The target is a bacterial protein annotated as a putative addiction module antidote, possibly just one domain of it. Its site combines an extended N-terminal segment with helices bearing aromatic, small and charged side chains.

Target sequence: MNVTTKHDDWLSEQLKDANFAAEYLNAASEDDDPKTYLTALRKVVDARGGMASTAEKAHLSRETLYRTLSTRGNPTIRTLNAVLKATGLKFAVTAH

The binder is a nanobody (VHH) that starts as: QVQLVESGGGMVQPGGSLRLSCAASGFTFSDDDMSWVRRAPGKGPEWVSYIFKNSRSTIYADSVKGRFTISRDNAKNTLYLQMNSLKPEDTALYYCARVEDTGMGWKTYWGQGTQVTVSS

Computed backbone of the complex, before any changes:
């Protein structure tokens, strides 16, 4: 029984909540594969303003942001901080 | 065809436990994140828990943290929700949800649901 619902918006709506978005990214960072984190970050950007707005706030071209957040991307720490800040988030480091 | 079949619901007293299962077929289960979503009487859908395809990374709604545990068995194409310390406010229709990443966005699919009723 596959039910098609308003599913195109479901995760996007949850990611608009900053606490959920932070938990989502933190959970994605626990994966050994960095592609998991980059994919999750792209979804957060899409839900929290979109690529164009995020690129503007982060002082990046849209093309650079798309490439950097692709599965083959390797963003610098500066770029990650700028993207997180543009979406209302920041890095935090916690002790074991 | 994509199928998600939830089971394990029922009536239980407050403080009790239930274990929900979701049998998945028609897609590569290990490629997709999964979630439990619930709909209480008179309310819209509320996410309960989310598990990444790696089977290790999980997220819980504040209202269920410490009481519910999501897990998956990618070899058996099955999603689980262990629900402990159940409360009347947990009464809802619980849906298994598949989150498909389409490359440009995502789509969410869910089944018919399984009823959980917490009542004395």
């Amino acid at each position: 029984m596959n039910v098609t619902t308003k599913h195109d918006d479901w995760l996007s709506e949850q990611l608009k909540d900053a606490n959920f978005a932070a938990e989502y990214l933190n959970a994605a960072s626990e994966d050994d594969d960095p592609k998991t984190y980059l994919t999750a970050l792209r979804k957060v950007v899409d839900a929290r303003g979109g690529m164009a707005s995020t690129a503007e706030k982060a002082h990046l071209s849209r093309e650079t942001l798309y490439r950097t957040l692709s599965t083959r991307g390797n963003p610098t720490i500066r770029t990650l901080n700028a993207v997180l800040k543009a979406t209302g988030l920041k890095f935090a480091v916690t002790a074991h | 065809q994509v199928q998600l079949v939830e089971s394990g619901g029922g009536m239980v007293q407050p403080g009790g436990s239930l274990r929900l299962s979701c049998a998945a077929s028609g897609f590569t289960f290990s490629d997709d994140d999964m979630s439990w979503v619930r709909r209480a009487p008179g309310k819209g859908p509320e996410w309960v828990s989310y598990i990444f395809k790696n089977s290790r990374s999980t997220i819980y709604a504040d209202s269920v943290k410490g009481r519910f545990t999501i897990s998956r068995d990618n070899a058996k194409n099955t999603l689980y929700l262990q629900m402990n310390s159940l409360k009347p406010e947990d009464t809802a229709l619980y849906y298994c949800a598949r989150v498909e990443d389409t490359g440009m966005g995502w789509k969410t699919y869910w089944g018919q649901g399984t009823q959980v009723t917490v009542s004395s």

Residues are numbered sequentially along each chain, not by an antibody scheme. All structures and outcomes here are computed predictions, and real binding may differ. Each trial alters the template, the best design so far, and its substitutions are discarded unless they improve on it.

Problem: What do Tyr50Phe and Phe52Leu, both in CDR2, do to the starting design?

Solution: They are predicted to diminish binding. Phe52 lies against target Tyr24, Ala27, Ala28 and Thr36, whereas the smaller leucine reaches only Ala28. Position 50 keeps target Tyr24 but trades Trp10 for Leu11. Poorer coverage of the helical surface is a plausible cause.

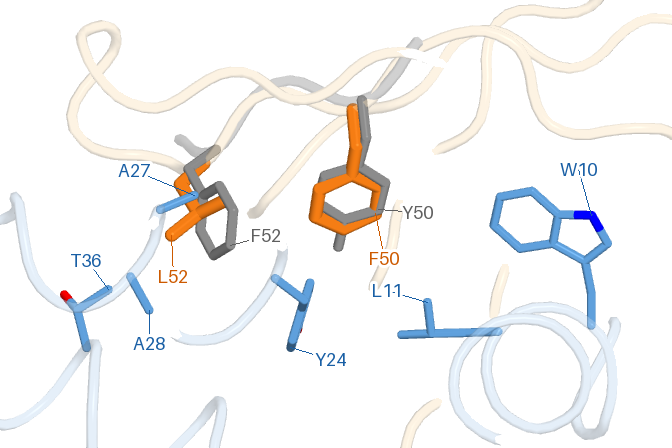
Tyr50Phe and Phe52Leu, with old side chains gray, new ones orange, and target residues including Trp10, Tyr24 and Ala28 blue. In every panel, a dashed line is a polar contact in that particular model; the discussion ignores those that don't recur across predictions.

Problem: How does the design fare with Phe52Thr and Ile59Leu in CDR2?

Solution: It is predicted to bind more weakly. In the template, Phe52 and Ile59 both rest on target Tyr24 and Ala27. The variant cannot be placed reliably, so lost packing is only a guess.

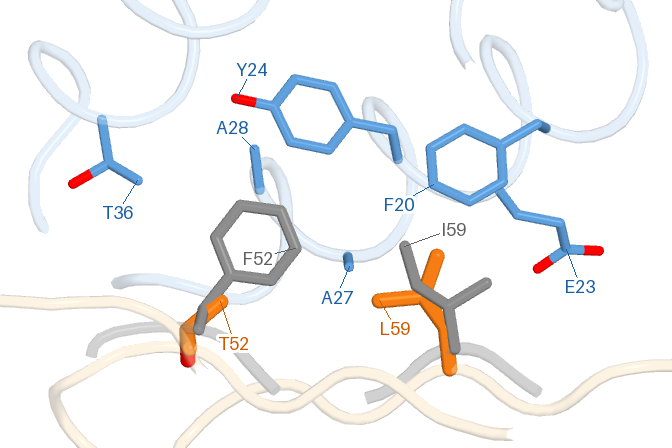
Phe52Thr and Ile59Leu near target Glu23, Tyr24, Ala27 and Ala28.

Problem: What follows from Arg56Lys in CDR2 with Gly105Ser in CDR3?

Solution: The pair is predicted to boost binding, and both substitutions enter the template. Arg56 hydrogen-bonds to the backbone of target Glu30, which lysine only grazes, and position 105 has no lasting contact before or after. Elsewhere, binder Ser35 meets target Trp10 and binder Trp106 meets target Asp46, although binder Lys107 nears the similarly charged target Lys6. These contacts do not clearly explain the gain.

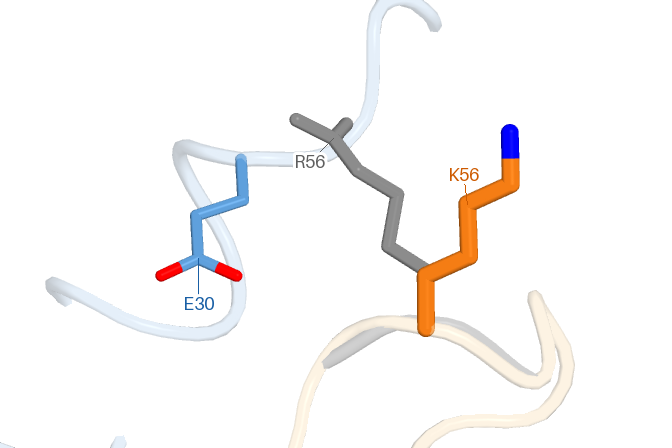
Arg56Lys beside target Glu30.

Problem: What is the effect of Gly103Lys and Thr108Arg in CDR3?

Solution: This trial is predicted to be deleterious. Position 103 loses its backbone hydrogen bond to target Arg42. Arg108 still touches target Trp10 but gives up threonine's backbone pairing with target His7. The long side chains may shift the loop out of position.

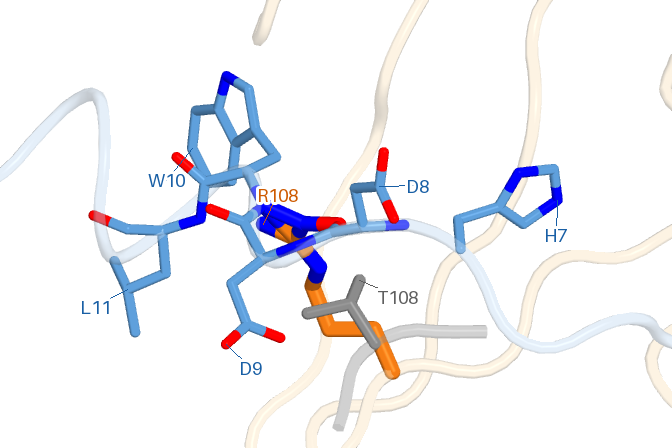
Thr108Arg with target His7, Asp9 and Trp10.

Problem: What happens with Phe52Leu in CDR2 and Thr108Ile in CDR3?

Solution: The design is predicted to bind much more weakly. Leu52 loses target Tyr24 and Thr36, while Ile108 loses target His7 and Trp10. The salt bridge from binder Asp101 to target Lys43 also disappears. Disturbing both loops may explain the size of the drop.

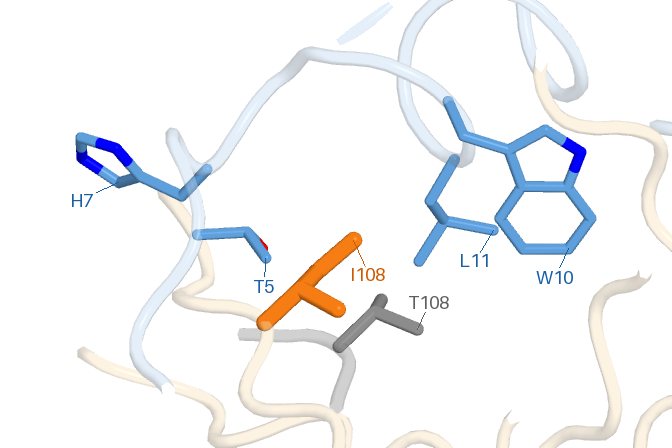
Thr108Ile near target Thr5, His7, Trp10 and Leu11.

Problem: How do Trp106Ser and Lys107Glu in CDR3 affect the design?

Solution: They are predicted to be beneficial and join the template. Trp106 touches target Leu11, Ser12, Lys43 and Asp46, of which serine keeps only Leu11. Glu107, however, turns a repulsion with target Lys6 into a salt bridge, despite lying near target Asp8. The charge reversal may outweigh the lost packing, though neither substitution is tested alone.

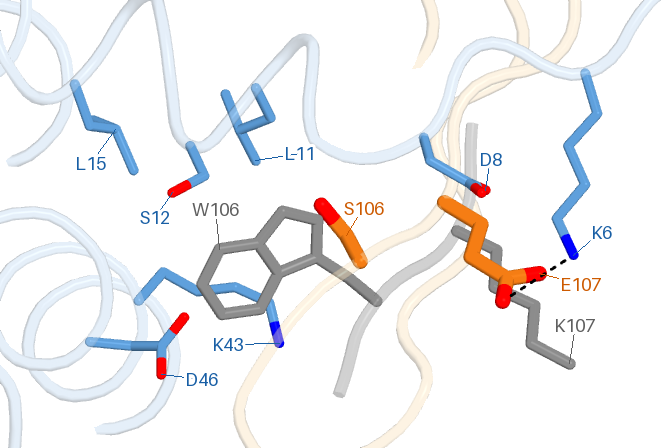
Trp106Ser and Lys107Glu among target Lys6, Asp8, Leu11 and Lys43.

Problem: What comes of Gly103Trp and Thr108His in CDR3?

Solution: Binding is predicted to diminish sharply. Trp103 reaches target Arg42, Tyr66 and Ser70, and His108 hydrogen-bonds to target Asp9. Yet the old backbone bonds to target Lys43 and His7 vanish, as does binder Asp101's salt bridge. The new contacts apparently cannot replace them.

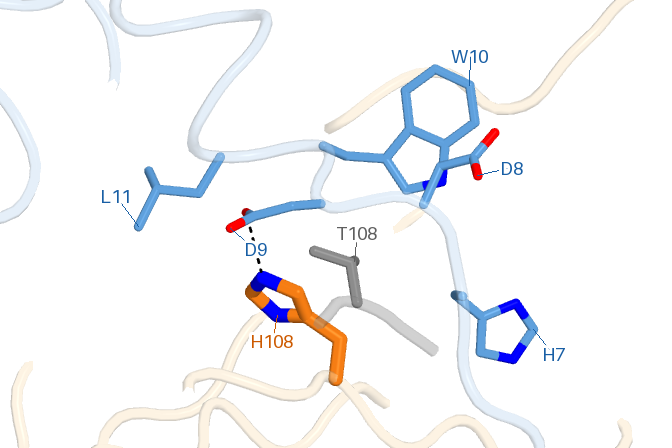
Thr108His with target His7, Asp9 and Leu11.

Problem: What do Phe52Tyr and Ser57Phe do in CDR2?

Solution: They are predicted to be strongly deleterious. In the template, Ser57 hydrogen-bonds to the backbone of target Ala27, a residue Phe52 also covers. Extra bulk may crowd this spot, but the modelled complex is too uncertain to tell.

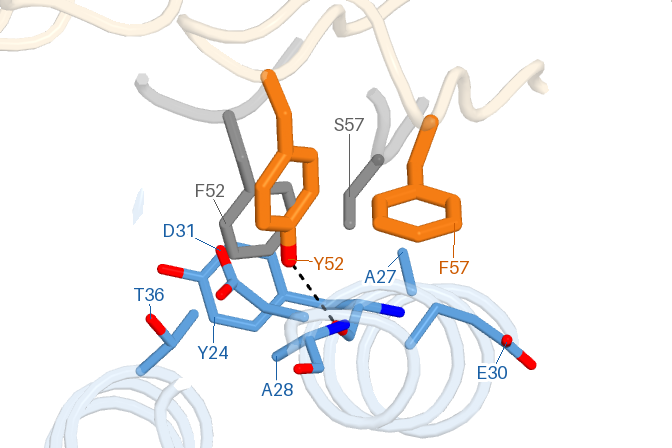
Phe52Tyr and Ser57Phe near target Tyr24, Ala27 and Asp31.

Problem: How does Ile59Tyr in CDR2 fare with Ser105Gln in CDR3?

Solution: This variant is predicted to bind far more weakly. Position 59 keeps target Glu23 but leaves Tyr24 and Ala27 for Phe20, and position 105 loses its backbone hydrogen bond to target Lys43. A new salt bridge from binder Lys56 to target Asp32 seems insufficient compensation.

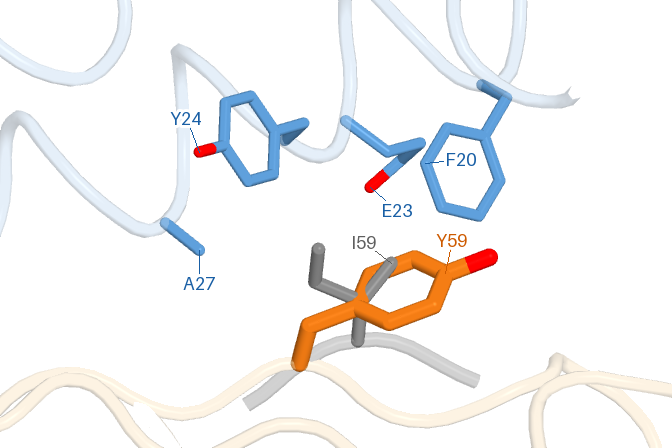
Ile59Tyr beside target Phe20, Glu23, Tyr24 and Ala27.

Problem: What follows from Ile59Arg in CDR2 and Glu107Gln in CDR3?

Solution: Together they are predicted to diminish binding greatly. No dependable arrangement of the complex emerges. On chemical grounds, arginine brings charge to isoleucine's seat on target Tyr24 and Ala27, and neutral glutamine cannot keep the salt bridge to target Lys6.

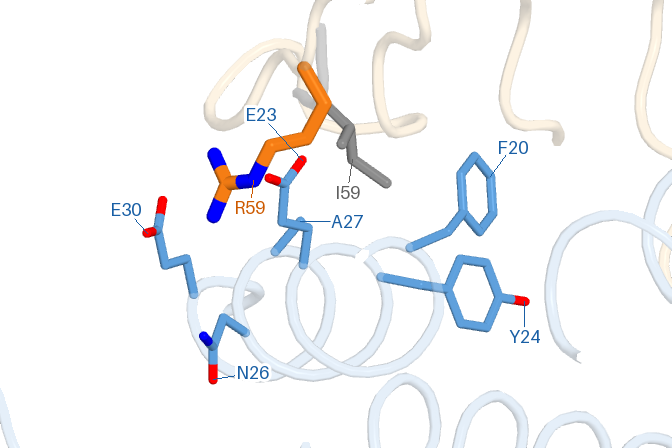
Ile59Arg with target Glu23, Tyr24 and Ala27.

Problem: What happens with Ser57Tyr in CDR2 and Tyr109Arg in CDR3?

Solution: The trial is predicted to be highly deleterious. Tyr57 exchanges serine's hydrogen bond to target Ala27 for bonds to the backbone of Glu30 and Asp31, and Arg109 retains target Thr4 and Lys6. The harm may be indirect, since binder Val2 and Leu4 lose their backbone bonds to target Thr4.

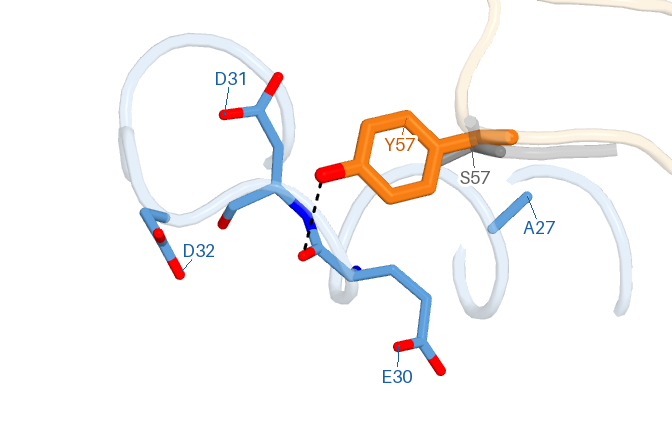
Ser57Tyr near target Ala27, Glu30 and Asp31.

Problem: What is the effect of Asp101Trp and Gly103Asp in CDR3?

Solution: The design is predicted to bind more weakly. Trp101 adds packing against target Leu11 and Leu15, and binder Ser106 gains hydrogen bonds. However, target Lys43 loses its salt bridge with position 101 and its bond to the backbone at 103, which may matter more.

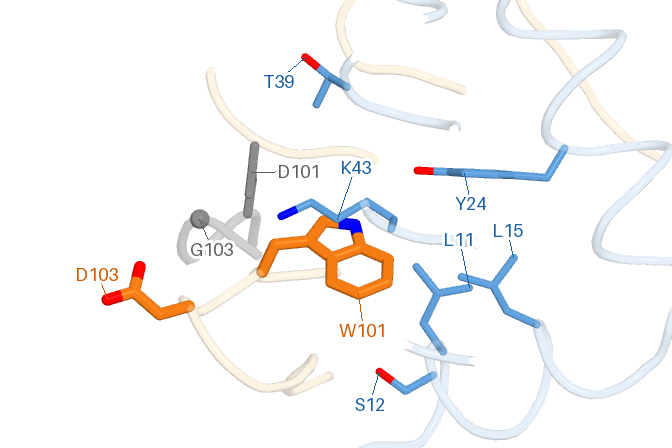
Asp101Trp and Gly103Asp among target Leu11, Leu15 and Lys43.

Problem: What comes of Thr58Asn in CDR2 with Ser105Asp in CDR3?

Solution: They are predicted to diminish binding markedly. Position 58 has little target contact to lose. Asp105, despite its complementary charge, only brushes target Lys43, where serine makes a backbone hydrogen bond. Binder Ile59 also slips off target Ala27. Placement may count for more than charge here.

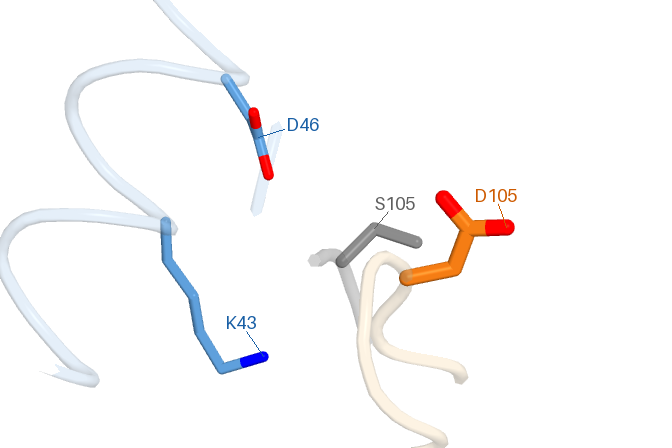
Ser105Asp beside target Lys43 and Asp46.

Problem: What do Tyr50Phe and Phe52Leu do to the present template?

Solution: Here the pair is predicted to be strongly deleterious. Phe50 keeps target Leu11 but swaps Tyr24 for Phe20, while Leu52 holds only target Ala27 and Ala28. Neither now touches target Tyr24, suggesting that packing around this ring matters.

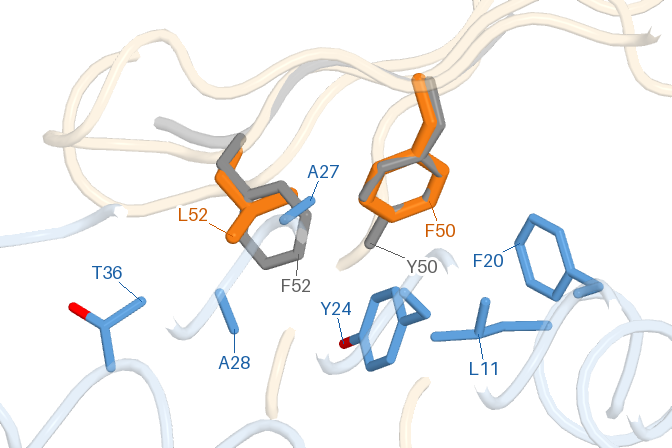
Tyr50Phe and Phe52Leu with target Leu11, Phe20, Tyr24 and Ala28.

Problem: How do Phe52Tyr in CDR2 and Tyr109Thr in CDR3 affect the design?

Solution: Binding is predicted to diminish. Tyr52 preserves phenylalanine's packing and adds a hydrogen bond to the backbone of target Tyr24. The cost may lie at the target's N-terminal segment, where Lys6 loses packing from binder positions 109 and 107, and Thr4 loses its bonds to binder Val2 and Leu4.

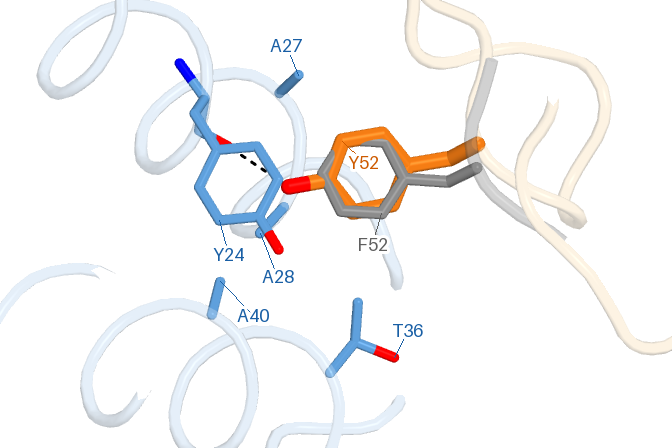
Phe52Tyr near target Tyr24, Ala27, Ala28 and Thr36.

Problem: What follows from Thr108Asn and Tyr109Gln in CDR3?

Solution: The variant is predicted to bind much more weakly. Asn108 keeps threonine's contacts with target His7 and Trp10, but target Thr4 loses packing from position 109 and its bond to binder Leu4. These modest changes do not fully explain so large a drop.

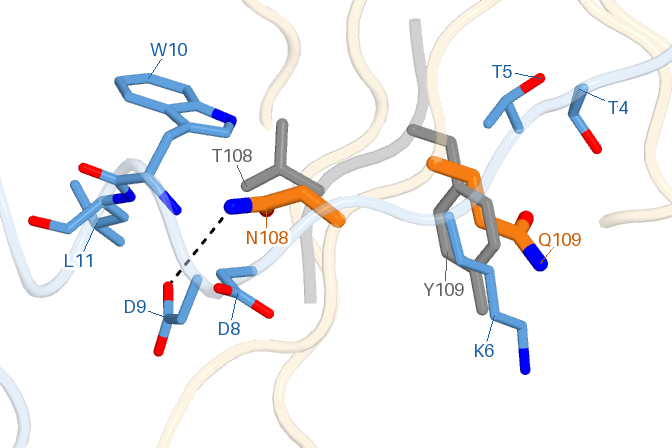
Thr108Asn and Tyr109Gln with target Thr4, Lys6 and Trp10.

The best design carries Arg56Lys, Gly105Ser, Trp106Ser and Lys107Glu. It is predicted to bind far more tightly than the start, with a confidently modelled interface.

Final sequence: QVQLVESGGGMVQPGGSLRLSCAASGFTFSDDDMSWVRRAPGKGPEWVSYIFKNSKSTIYADSVKGRFTISRDNAKNTLYLQMNSLKPEDTALYYCARVEDTGMSSETYWGQGTQVTVSS

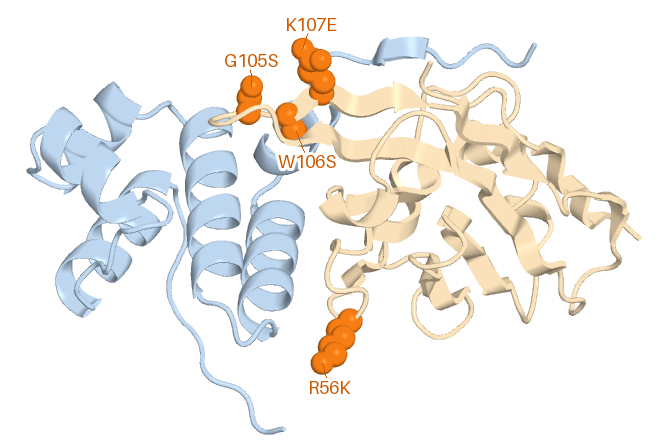
The whole final complex, with the target pale blue, the binder pale orange and side chains that differ from the start as orange spheres.

Against the target's helical patch around Tyr24 and Ala27, the predictions favor a binder with aromatic Tyr50 and Phe52, small polar Ser57 and branched hydrophobic Ile59. At target Lys43, they favor acidic Asp101, plus small Gly103 and Ser105 making backbone hydrogen bonds.

Along the target's N-terminal segment, they favor Ser106 paired with acidic Glu107 facing target Lys6, Thr108 bonded to the backbone of target His7, and aromatic Tyr109 across target Thr4 and Lys6. The binder's framework contributes too, with Val37 and Trp110 on target Trp10, Trp47 on target Phe20, and Lys65 bridging to target Glu23.

The predictions disfavor shrinking the rings at binder positions 52 and 109, enlarging 57, 103, 105 or 108, and trading backbone hydrogen bonds for extra side-chain contact. Because every trial pairs its substitutions, these preferences at single positions remain inferences.